Client: Which surface of the target does this minibinder cover?

Consultant: It lies across strands, loops and a helical patch of an RRM domain-containing protein from the Colletotrichum orchidearum species complex. All structures and binding effects discussed here are computed predictions, not measurements.

Client: The target sequence is: MWIRNLPPNVTYNSLLGSIRGMGRVYATHINPPDEAKGHKTAAAKLVFFDLDAAQRFYSMASNPARRFIVQGMVAVVQHNRIKSEACDPGGNLSRALNIKGHPSFVNRRSLLGWFGEFFQYNLDEVVTIMHNEEMGEVRVLFGSYRSQAQAAYMALVRSHPPGQPGSLVWSVRYDHDPCA

The 73-residue starting binder is: VRRFRRRRLSPRTEAEARRILAEDVLADSPEARAWAADPSSTDDELFDLLERRAATGRISGTVFLLMTLVESD

The two are predicted to dock like this:
């Protein structure tokens, strides 16, 4: 699914923050305005996990009474005949991770810095759920499940927190996608 | 320069690698998609692809997943 006429300063947070009650987002990619071609607006590719979520989103965005608005601009959504449909064996996978562990590492700065050591990613949001002397709990929302939240999940599962091995562990799970 | 210990991948690992590359809706890597779509492509070609991508120094989550999958085979 293609989205056009996005603000030139659109972010993954502003785009995905404008999607509610549709379904889990499988992948998102923002194309900035192509100044060499005189483009004034951004565009994005958006893929849902489920085909019916894609249909709901298209129906909403194509309805003159509803419209899809991002940062005050009315976006144009194109429903391509050739659709990418994600095969998902489980209903729990998402672009959102819930991470718990020691607050010295389980925090925005440390987690984002650590993920950046392994791969490039696009960030939607980081929500601090808990941060005290005993426990950190953070929700990290990536722009995409495929190759972003999935890659971060694998990095957390196969590794131990920096510091004393075996004494500090973290847990990770896929969390609810706000777009659903 | 990252180098992989080359060995024949298990059928399960090869199938998952092909799935990851075939489902990479954001990657602009025609060579990776071509590898995944061709049943005659070899494990050595996959290792060559991963080594070239890792040599760029800034790797995608897709490349990271594949490297993780291959290393744990």

With this as our reference, what does S60A/F64L do?

Consultant: It is predicted to bind far worse. F64, in the binder's fourth helix, sits among target F118, F119, A151 and A155, while loop residue S60 only grazes the target. The mutant cannot be placed reliably. Leucine may underfill that hydrophobic patch, but either mutation could be responsible.

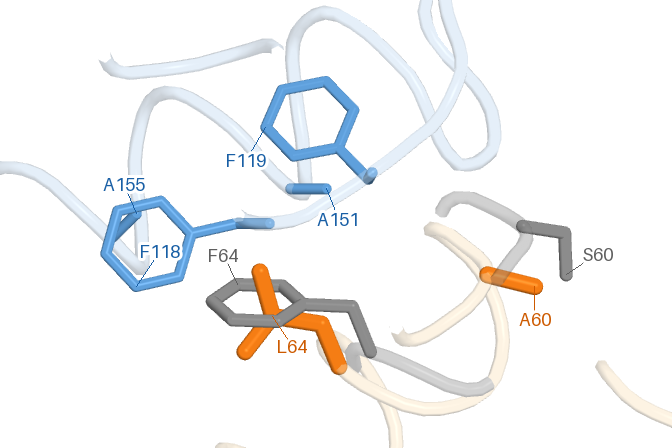
F64L and S60A are shown with target F118, F119, A151 and A155, with old side chains gray, new ones orange and target residues blue. Each close-up shows one of several predicted models, with close polar atoms joined by dashes; the text goes by what most predictions agree on, which may be fewer bonds.

Client: What about A27D/F64Y?

Consultant: This pair is expected to help and becomes the reference. Y64 meets the same four target residues as F64, keeping the aromatic ring and adding a hydroxyl. Binder loop position 27 has no lasting contact before or after, so the contacts leave the gain unexplained.

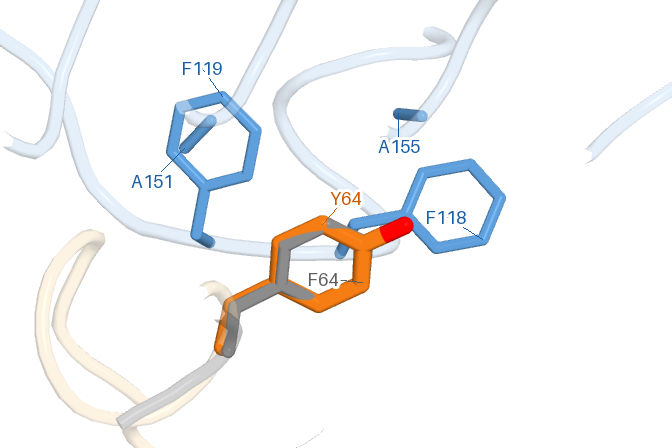
F64Y is shown with target F118, F119, A151 and A155.

Client: And E16Y, in the first helix?

Consultant: It is predicted to strengthen binding and is carried forward. E16 makes no steady contact, whereas Y16 hydrogen-bonds to target Q150, plausibly thanks to its longer reach. Binder D24 also gains a salt bridge to target K45, and binder V25 settles against target R146.

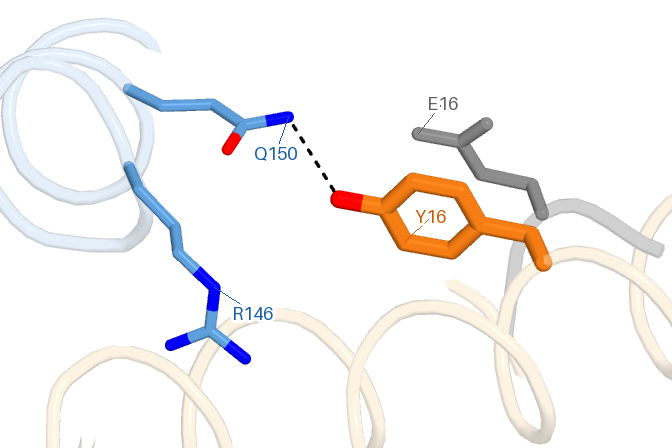
E16Y appears with target R146 and Q150.

Client: How does E23W/L26D/R58H/Y64R fare?

Consultant: It is predicted to be severely damaging, with no dependable pose. In the reference, loop residue E23 hydrogen-bonds to target Y26 and pairs with the charge of target R146, which binder L26 also touches. Tryptophan cannot form that salt bridge, and R64 brings charge to a hydrophobic patch. Both are plausible causes, though neither is isolated.

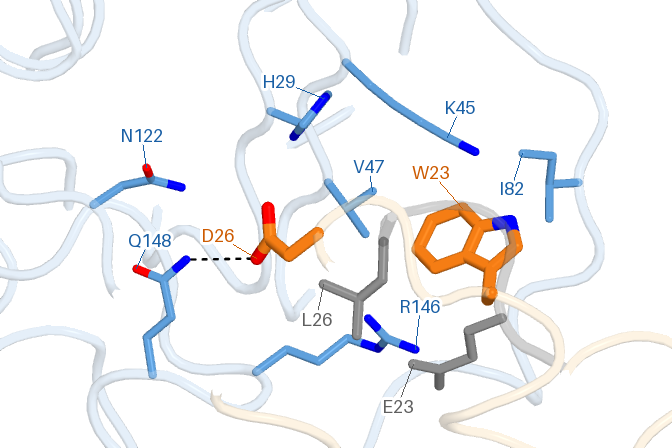
E23W and L26D are drawn with target residues including H29, K45, V47 and R146.

Client: What happens with T68V, in the fourth helix?

Consultant: It is predicted to be tolerated, without a gain, so the reference stays. T68 touches target M154 and R158, while the similarly sized valine keeps only R158. Binder V25 also loses target A27, and binder L65 loses target M154, at no evident cost.

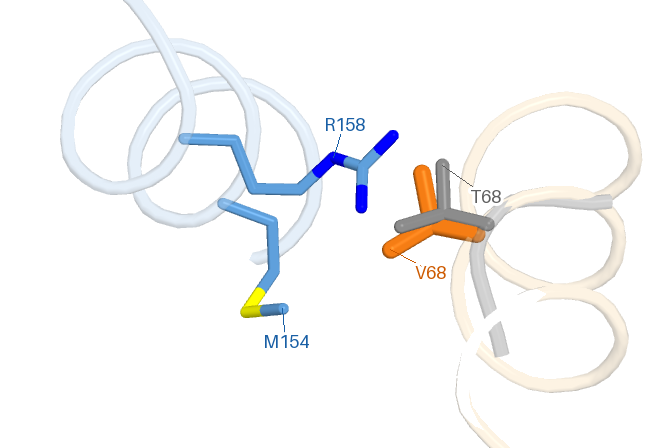
T68V is shown beside target M154 and R158.

Client: And A22R/V25M/S29D?

Consultant: This mutant is predicted to bind better and becomes the reference. In the loop, M25 keeps valine's contacts with target A27, K45 and R146 and adds V47. Binder positions 22 and 29 still lack steady contacts, and binder L65 and T68 lose target M154. Methionine's flexible length may suit the strand surface, though it cannot take sole credit.

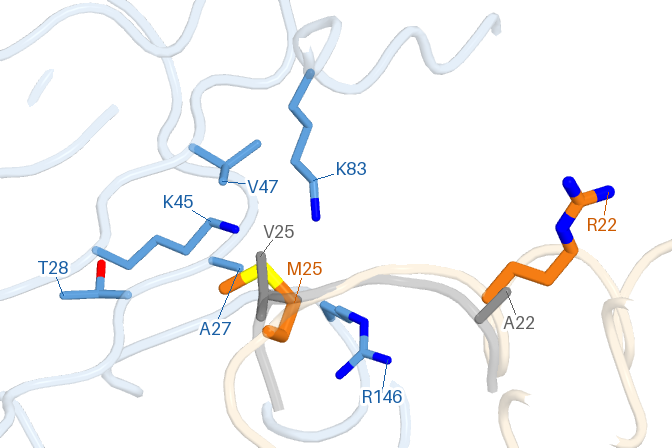
V25M and A22R appear with target residues including A27, K45, V47 and R146.

Client: What does G57P do?

Consultant: It is expected to hurt. Neither residue holds the target, but proline restricts the backbone and may reshape this loop. Elsewhere, binder I20 and D24 lose backbone hydrogen bonds to target R146 and K45, respectively, although D24 gains a salt bridge to R146.

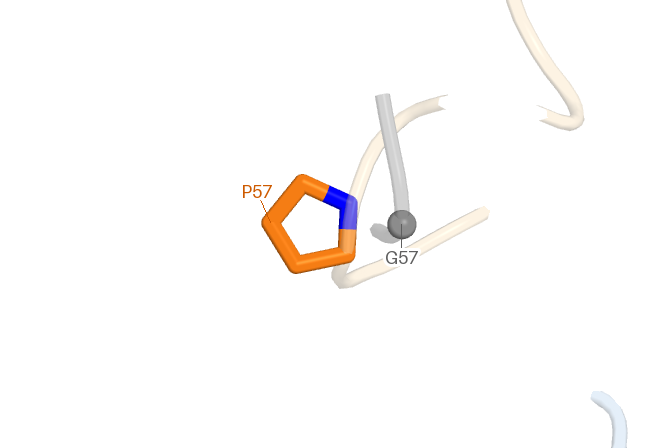
G57P is shown with no target residue close enough to draw.

Client: How about I59V, in the same loop?

Consultant: By the model, this mutant is far less likely to bind. Both residues form a backbone-to-backbone hydrogen bond with target Q120, so the local contact does not explain it. Farther away, binder E23 stops packing against target Y26, and target K45 loses its backbone hydrogen bond with binder D24 and its packing with M25.

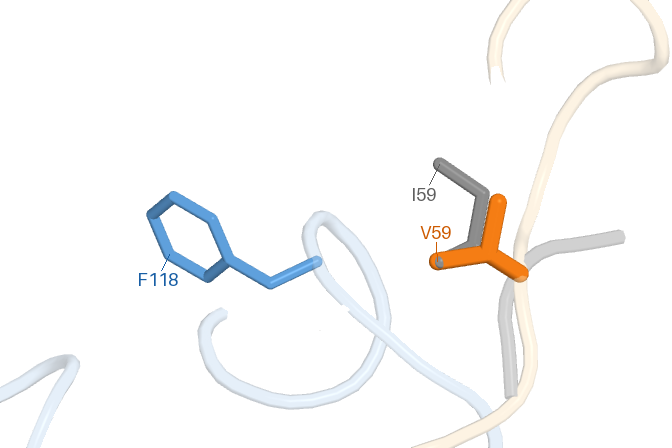
I59V is drawn beside target F118.

Client: And E23Q/L26M?

Consultant: Predicted binding is about the same, and the reference stays. Q23 still meets target Y26 and R146, with a hydrogen bond replacing the salt bridge to R146, so a neutral polar group may suffice here. M26, like leucine, rests on target W2 and H29. Binder D24 loses its salt bridge to target K45.

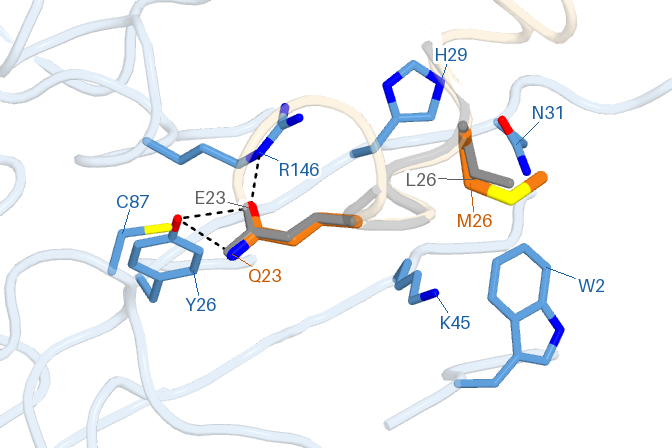
E23Q and L26M appear with target residues including W2, Y26, H29 and R146.

Client: What about L26M alone?

Consultant: It is predicted to be tolerated, with no advantage, and is not adopted here. Both hydrophobic side chains cover target W2 and H29, which may make them interchangeable in this setting.

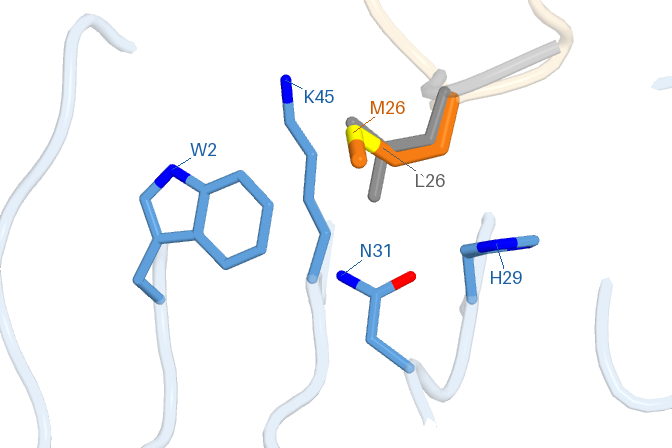
L26M is shown with target W2, H29, N31 and K45.

Client: How does D24E fare?

Consultant: It is predicted to weaken binding. D24 holds target K45 through a salt bridge and a backbone hydrogen bond, whereas E24 pairs with target R146 instead. Binder M25 loses target A27 and K45, and binder I20 loses its backbone bond to R146. The charge is unchanged, so the extra length probably unsettles the loop.

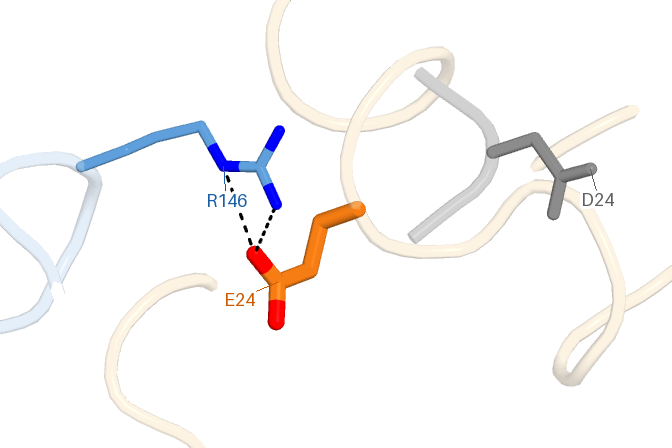
D24E is shown near target R146, with the old binder laid onto the new pose.

Client: And L26M/I59V/L65I/T68V?

Consultant: The combination is predicted to be advantageous and becomes the reference. In the fourth helix, L65 touches only target Q150, while I65 also reaches S147, A151 and M154. V68 adds target M154 to R158, and binder positions 26 and 59 keep their contacts. Branched isoleucine may fit the target helix more closely, but I65 is never tried alone. Singly, the other mutations are predicted to be neutral or very damaging, so context appears to matter.

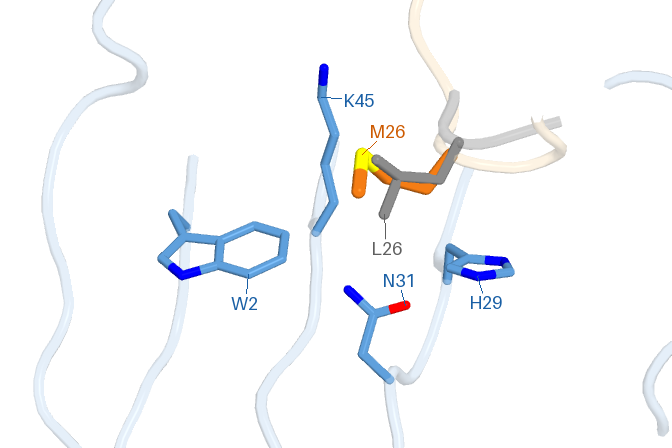
L26M is drawn with target W2, H29, N31 and K45.

Client: What does R19Q do in the first helix?

Consultant: It is predicted to bind much worse. Neither residue has a steady target contact, so there is no direct explanation. Binder E23 and M26 lose packing against target Y26 and W2, respectively, and binder D24 loses its backbone bond to target K45, suggesting an indirect effect on that loop.

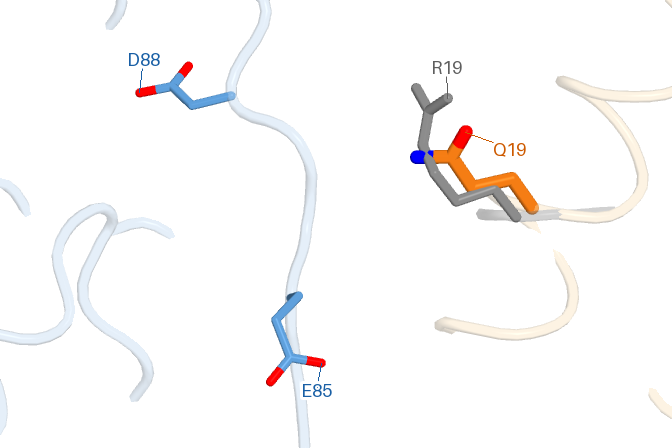
R19Q appears with target E85 and D88.

Client: How about R19N/M26A/R58E/S60Q?

Consultant: These mutations are expected to hurt. The small A26 keeps target H29 but loses W2, N19 still has no stable contact, and E58 gives up a glancing touch on target Q120. Binder I20, E23 and M25 also lose contacts. New polar links, including a hydrogen bond from Q60 to target Q120, apparently fail to compensate.

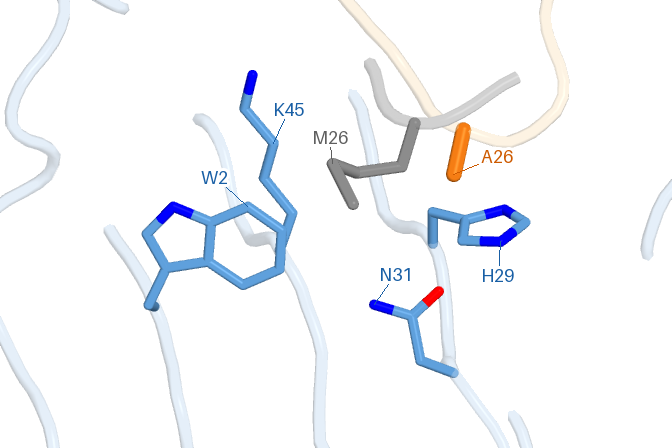
M26A is shown with target W2, H29, N31 and K45.

Client: And Y16E/V59I?

Consultant: Restoring these starting residues is predicted to weaken binding sharply. E16 loses the hydrogen bond to target Q150, and binder E23 lets go of target Y26. I59 keeps its backbone bond and adds packing against target F118 and F119. Given the earlier E16Y result, losing tyrosine is the likelier cause.

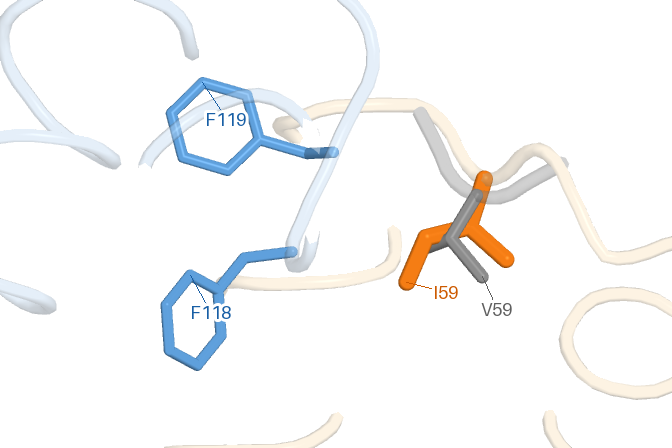
V59I is drawn beside target F118 and F119.

Client: What happens with I20W/M25L/V59D/I65V?

Consultant: This mutant is far less likely to bind, by the model. D59 loses the backbone bond to target Q120, L25 only skims most of methionine's partners, and V65 loses target S147. W20, in the first helix, keeps target R146 and adds S147 and Q150, but that seemingly cannot offset losses in both loops.

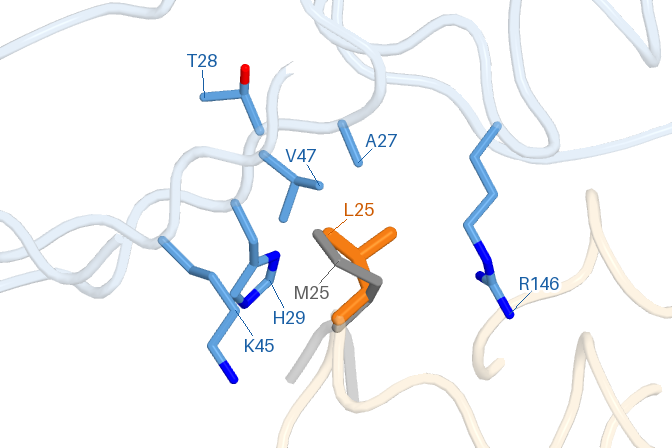
M25L appears with target residues including A27, K45, V47 and R146.

Client: And R58K/G61E/Y64F?

Consultant: It is predicted to bind far worse, and no reliable pose emerges. R58 only brushes target Q120, and phenylalanine occupies the same patch as Y64 in the starting binder. Suspicion therefore falls on G61, in the fourth helix, which lies close to target F119, Q120, S147 and A151. Glutamate may not fit there, although no mutant isolates it.

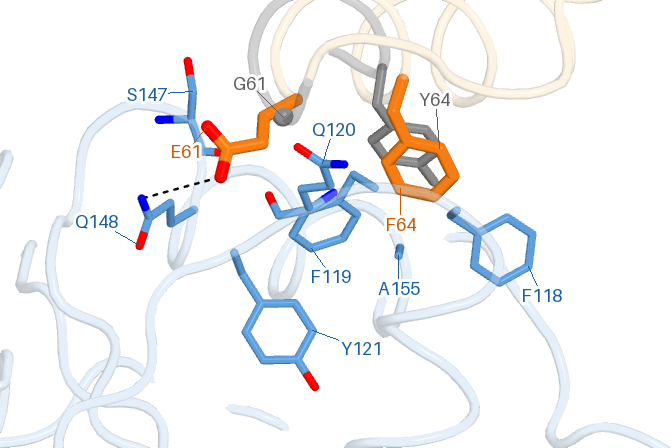
Y64F and G61E are shown with target residues including F118, F119, Q120 and S147.

Client: Which design is best overall?

Consultant: The one carrying E16Y/A22R/V25M/L26M/A27D/S29D/I59V/F64Y/L65I/T68V. It has a confidently modelled interface and is predicted to bind far better than the start.

Its sequence is: VRRFRRRRLSPRTEAYARRILREDMMDDDPEARAWAADPSSTDDELFDLLERRAATGRVSGTVYILMVLVESD

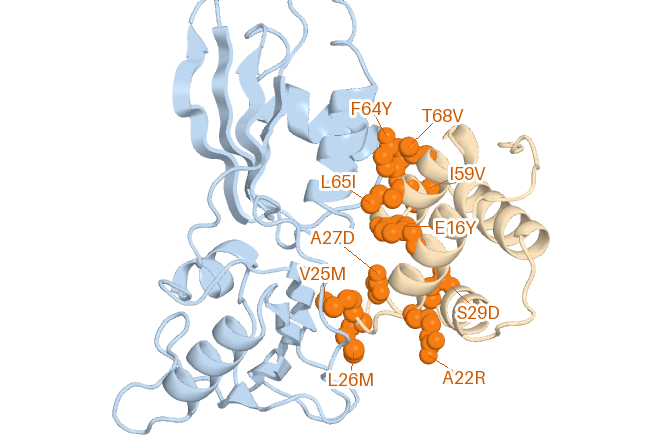
The final complex is shown with the target pale blue, the binder pale orange and side chains that differ from the start as orange spheres.

Client: So what does this target want from a binder?

Consultant: The predictions favor an aromatic residue at binder position 64, against target F118, F119, A151 and A155, with branched hydrophobic residues at 65 and 68 around target M154. They favor tyrosine at 16 for target Q150, and the best design keeps hydrogen bonds from T62 to target S147 and from the backbone at 59 to target Q120.

Along the strands, they favor glutamate or glutamine at binder position 23 for target Y26 and R146, aspartate at 24 for target K45, methionine at 25 over target A27 and V47, and leucine or methionine at 26 over target W2 and H29.

They argue for keeping binder R19 despite its lack of steady contacts, and for avoiding proline at 57 and glutamate at 24. Charge at 59, 61 or 64 also looks risky, though that evidence comes only from combined mutations. Valine at 59 is predicted to work only alongside its accompanying mutations.